The starting design is a 69-residue minibinder that lays its second helix across the target, [ribosomal protein bS18]-alanine N-acetyltransferase from Betaproteobacteria.

Target sequence: MTVRNLNVTDIPQLMALDAATNSHPWDISHWQHSLKADICLGIDGETGLSAFTVAMKMADEAELLLIAVAPALQGRGFGQHIFNTLTEKLANNGSRSLFLEVRESNRQARRFYESAGFAETGIRPAYYPAANGTGREDALIFAMMIGKA

Starting design: MLSEKQYEEIKKRFEKYQKENGLLSKDIGFIVLQRVANLYLFSKGITNYLDFDEMKELFKRVSEEVEFE

Along that helix, Arg35 and Asn38 form hydrogen bonds, while Leu39 and Phe42 rest on the target's strands. The binder's first helix reaches target His33 and Lys36, and the loop after its second helix runs beside target Arg124. All structures and binding effects here come from computation, with nothing measured at the bench. Each variant is built on the running best, and only improvements are carried forward.

## Position 17

With isoleucine in place of Tyr17, would you expect a stronger or weaker binder? Neither: predicted binding is comparable. This first-helix tyrosine hydrogen-bonds to target His33 and leans on Met56, whereas isoleucine only grazes Met56. New contacts elsewhere, including binder Leu24 against target His33, may compensate.

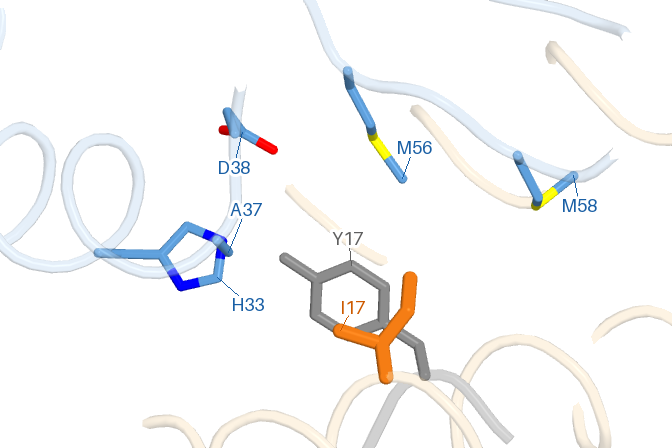
Isoleucine (orange) in place of Tyr17 (gray), with target residues including His33 and Met56 in blue. Dashes in these pictures mark polar contacts in a single prediction; the text counts only contacts that most of the models share.

## Positions 28 and 39

What's the likely effect of glutamate in place of Ile28 and isoleucine in place of Leu39? A large predicted loss. Ile28 sits against target His30 and His33, but glutamate hardly engages that helix. Isoleucine at 39 keeps target Met56 and trades Ala62 for Met58 and Phe99. Either mutation could be responsible.

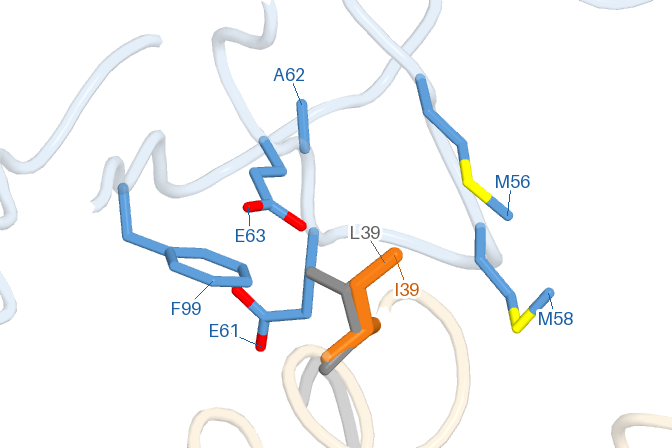
Isoleucine in place of Leu39, near target Met56, Met58, Ala62 and Phe99.

## Position 48

Does arginine in place of Asn48 improve binding? Yes, the prediction improves, and Arg48 joins the running best. The loop asparagine has no lasting contact, while the longer arginine reaches target Pro125, which plausibly helps secure the loop. Binder Leu39 also picks up target Met58 and Phe99.

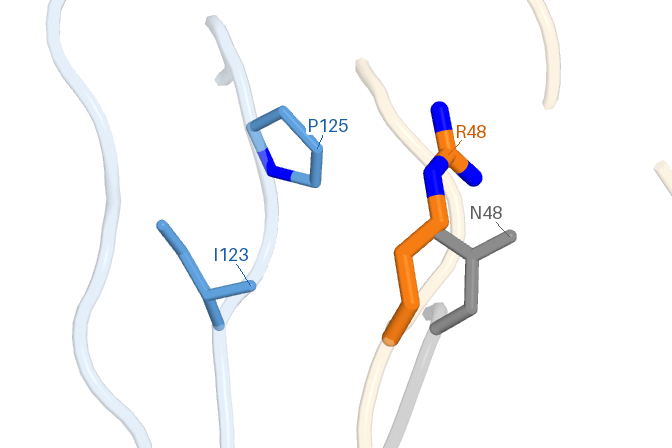
Arginine in place of Asn48, near target Ile123 and Pro125.

## Position 35

Does tryptophan in place of Arg35 damage binding? It does, and predicted binding suffers badly. Tryptophan keeps arginine's contacts with target Met56 and Leu65 and adds Trp26, but it touches His30 without the hydrogen bond. Extra nonpolar surface seems a poor substitute for that bond.

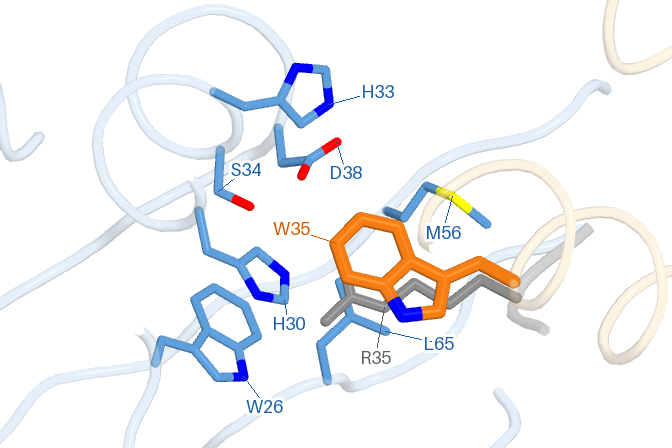
Tryptophan in place of Arg35, near target Trp26, His30, Met56 and Leu65.

## Positions 38 and 48

Gain, loss or no change from leucine in place of Asn38 and tryptophan in place of Arg48? A large computed loss. Leucine cannot make asparagine's hydrogen bonds to target Glu101 and Arg124, while tryptophan still meets Pro125. That points toward position 38, although the paired change cannot prove it.

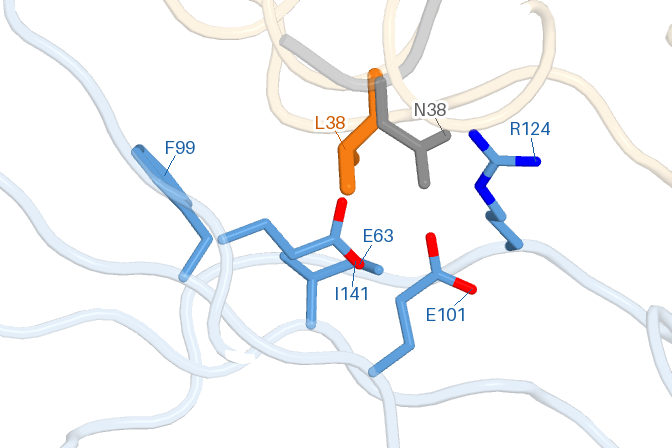
Leucine in place of Asn38, near target Glu101, Arg124 and Ile141.

## Position 35 again

Would methionine in place of Arg35 make a stronger or weaker binder? Much weaker, by prediction. Like tryptophan, methionine preserves contact with target Met56 and Leu65 but gives up the His30 hydrogen bond. With both slim and bulky replacements faring poorly, arginine's charged, hydrogen-bonding tip looks important.

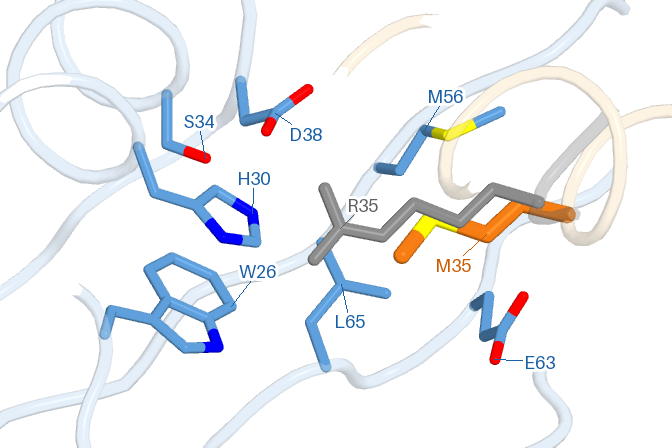
Methionine in place of Arg35, near target His30, Met56 and Leu65.

## Position 32

What should we expect from serine in place of Val32? No real change in predicted binding. The second-helix valine rests against target His33, which the smaller serine only brushes. This contact apparently contributes little.

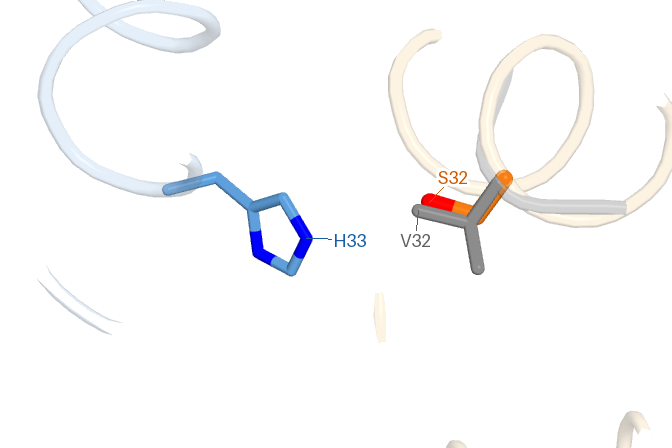
Serine in place of Val32, near target His33.

## Position 50

Is valine in place of Leu50 an improvement? No, it is a predicted regression. The loop's backbone hydrogen bond to target Arg124 disappears, the binder shifts, and its Gln34 loses target Tyr127. Valine branches close to the backbone and may disfavor the loop shape that bond requires.

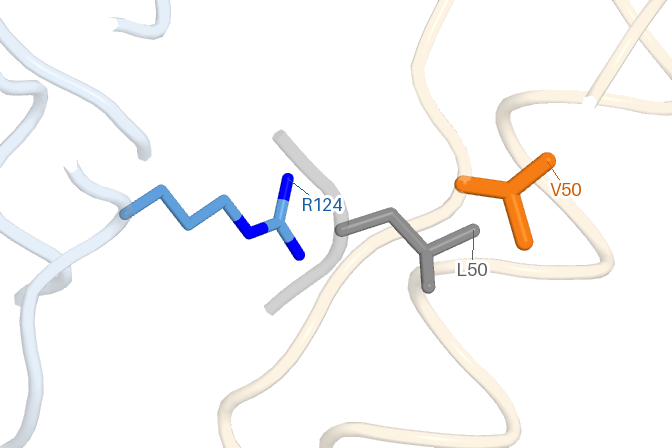
Valine in place of Leu50, near target Arg124.

## Position 50 again

Does glutamate in place of Leu50 hurt binding? It doesn't; modelled binding is stable. The backbone hydrogen bond to target Arg124 survives. Glutamate, like leucine, is unbranched at its first side-chain carbon, suggesting that backbone geometry matters more here than hydrophobicity.

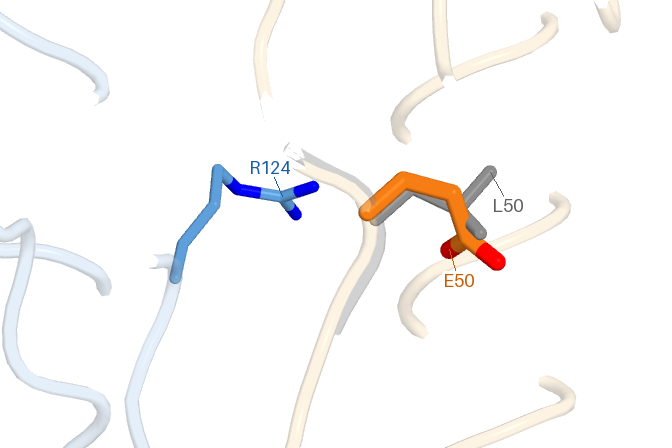
Glutamate in place of Leu50, near target Arg124.

## Positions 34 and 39

Gain, loss or no change from arginine in place of Gln34 and lysine in place of Leu39? A steep predicted loss. Arginine keeps the hydrogen bond to target Tyr127 but brings positive charge close to target Arg124. Lysine loses leucine's contacts with target Met56, Ala62 and Phe99. Binder Arg35 also trades its bond to target His30 for a salt bridge with Glu63. Repulsion and poorer packing could both contribute.

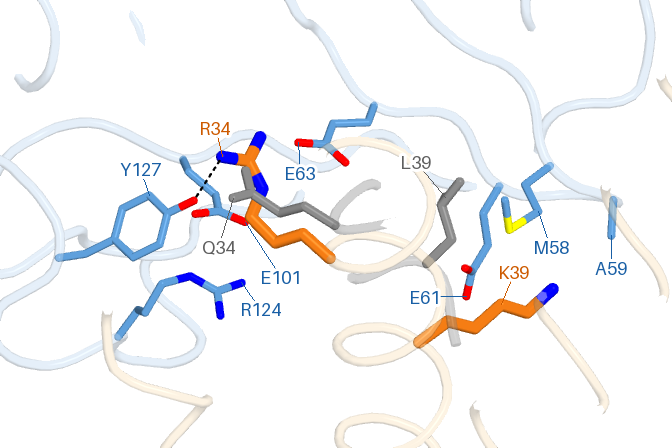
Arginine in place of Gln34 and lysine in place of Leu39, near target Met58, Glu61, Arg124 and Tyr127.

## Positions 21 and 49

With phenylalanine in place of both Asn21 and Tyr49, is the binder stronger or weaker? Stronger in the prediction, so both mutations enter the running best. Asn21 has by now only a glancing contact with target Lys36 and Ala37, whereas Phe21 settles against both and makes a backbone hydrogen bond to Lys36. Phe49 keeps tyrosine's backbone bond to target Ile123 and gains Phe99. Better nonpolar packing at either site may explain the gain.

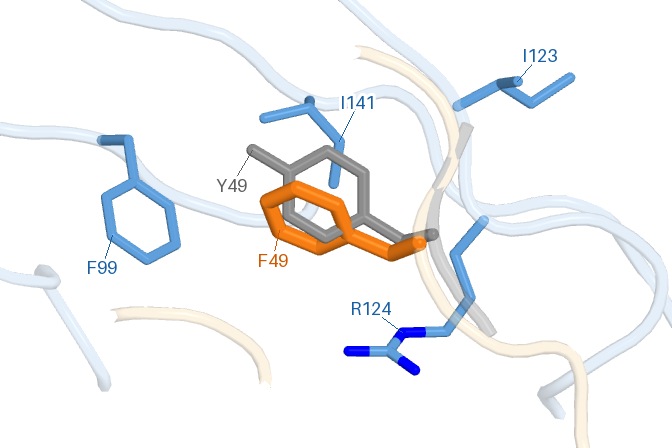
Phenylalanine in place of Tyr49, near target Phe99, Ile123, Arg124 and Ile141.

## Position 42

What's the likely effect of serine in place of Phe42? A loss in computed binding. The ring spans Glu61, Ser97, Phe99 and Ala143 on the target's strands. Serine still touches Phe99 and hydrogen-bonds to Glu61, but that apparently cannot replace the broad coverage.

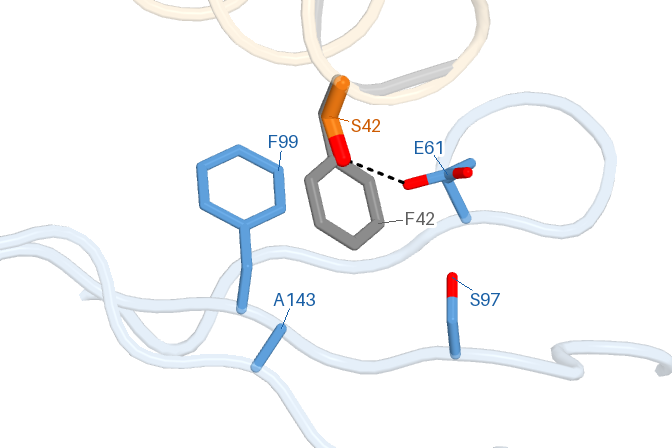
Serine in place of Phe42, near target Glu61, Ser97, Phe99 and Ala143.

## Positions 35 and 36

Do tyrosine in place of Arg35 and phenylalanine in place of Val36 improve binding? No, the prediction is far worse. Beforehand, Arg35 bonds to target His30 and Val36 touches target Met58. The variant cannot be placed reliably on the target, so its contacts are unknown. The result fits the other Arg35 replacements, though Phe36 may share the blame.

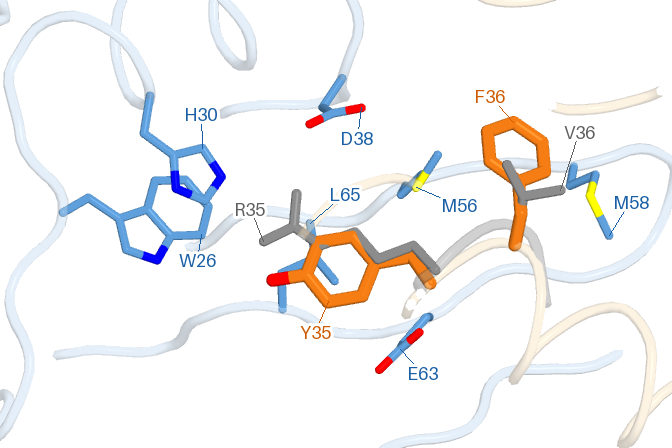
Tyrosine in place of Arg35 and phenylalanine in place of Val36, shown with target His30, Met56 and Met58.

## Position 28

Does leucine in place of Ile28 damage binding? No, predicted binding holds steady. Both side chains lie against target His30 and His33, so a similarly sized nonpolar residue seems to serve equally well.

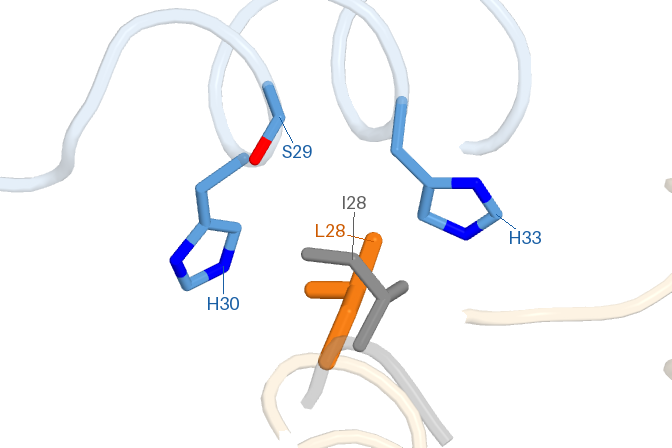
Leucine in place of Ile28, near target Ser29, His30 and His33.

## Position 17 again

Gain, loss or no change from asparagine in place of Tyr17? A predicted loss. Asparagine drops the hydrogen bond to target His33 and scarcely reaches it or Met56. Isoleucine also lacks that bond yet is tolerated in the starting design, so nonpolar bulk may be what counts. The contacts alone don't explain the difference.

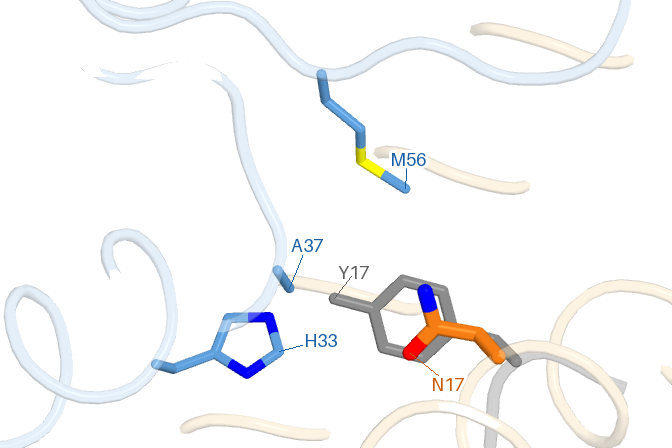
Asparagine in place of Tyr17, near target His33, Ala37 and Met56.

## Position 34

Would glutamate in place of Gln34 strengthen or weaken the binder? Neither; computed binding is much as before. Glutamate retains the hydrogen bond to target Tyr127. It loses packing against target Arg124 and sits near the similarly charged Glu101, at no evident net cost.

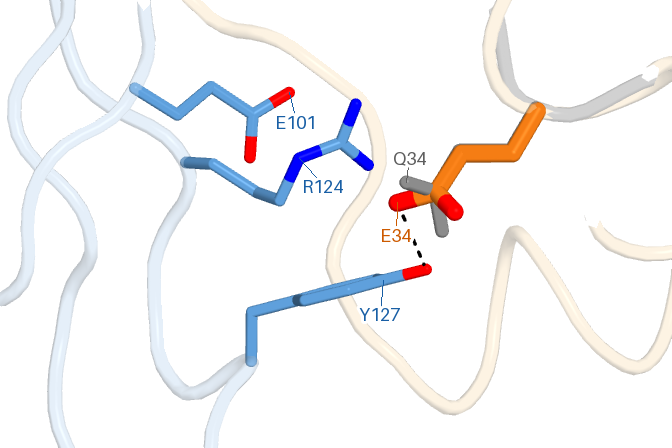
Glutamate in place of Gln34, near target Glu101, Arg124 and Tyr127.

## Position 34 again

What is leucine in place of Gln34 likely to do? Little, according to the prediction. Leucine stays against target Tyr127 without the hydrogen bond, while binder Asn38 gains one to target Glu63. The Tyr127 bond appears dispensable, or at least replaceable.

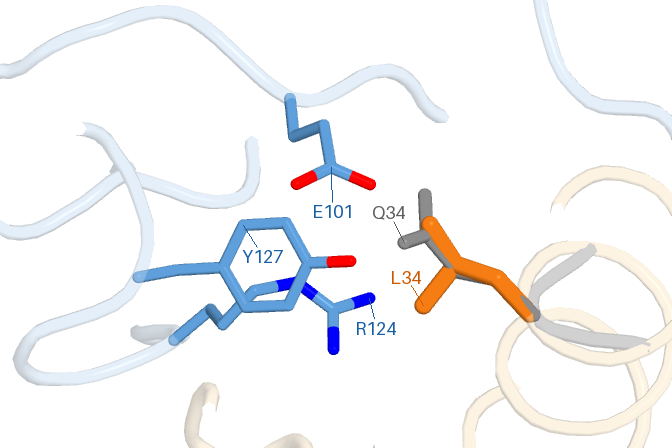
Leucine in place of Gln34, near target Glu101, Arg124 and Tyr127.

## Position 39

Does phenylalanine in place of Leu39 improve binding? Yes, predicted binding improves, and the mutation is kept. The ring retains leucine's contacts with target Met56, Met58, Glu61, Ala62 and Phe99 and extends to Lys57 and Glu63. A broad hydrophobic side chain probably fills this patch of sheet more completely.

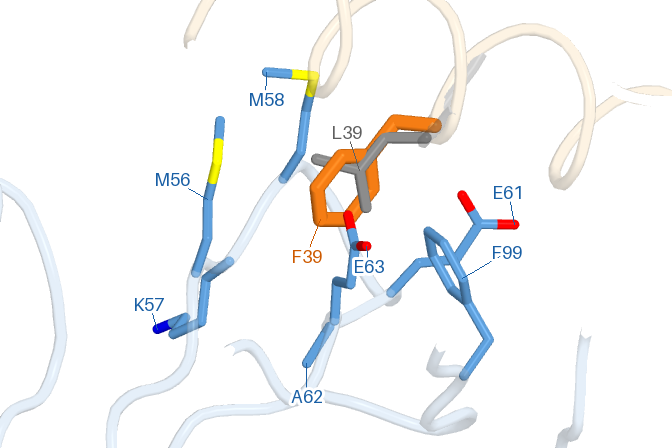
Phenylalanine in place of Leu39, near target Met56, Lys57, Met58, Glu63 and Phe99.

## What this target wants

The best design overall carries Phe21, Phe39, Arg48 and Phe49, and is predicted to bind far better than the start.

Its sequence: MLSEKQYEEIKKRFEKYQKEFGLLSKDIGFIVLQRVANFYLFSKGITRFLDFDEMKELFKRVSEEVEFE

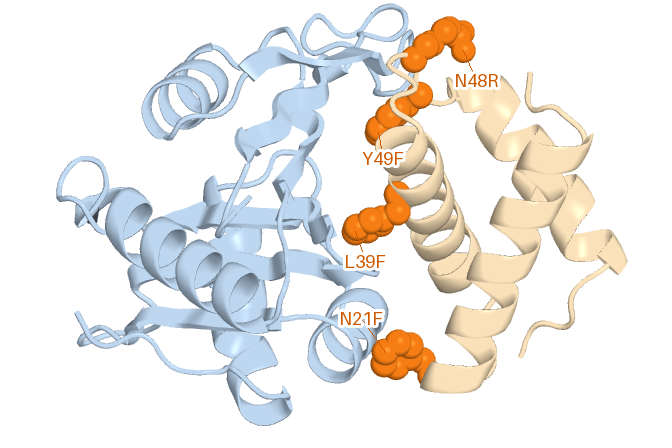
The whole complex, with the target in pale blue, the binder in pale orange and side chains that differ from the start as orange spheres.

The predictions favor an interface centred on the binder's second helix. Phenylalanines at 39 and 42 cover the target's strands, and arginine at 35 hydrogen-bonds to target His30. Asparagine at 38 bonds to target Glu63, Glu101 and Arg124, though the evidence for keeping it comes from a paired change.

In the binder's loop, they favor arginine at 48 against target Pro125, and leucine or glutamate at 50 to preserve the backbone bond to target Arg124. Phenylalanines at 21 and 49 help when introduced together. Position 17 seems to need some nonpolar bulk, 28 accepts isoleucine or leucine, and 32 and 34 tolerate the single mutations tried.

The predictions argue against nonpolar replacements for Arg35, small polar residues at 17 or 42, and valine at 50. Glutamate at 28, arginine at 34, phenylalanine at 36, leucine at 38, isoleucine or lysine at 39 and tryptophan at 48 also deserve caution, although each appears only within an unfavorable pair.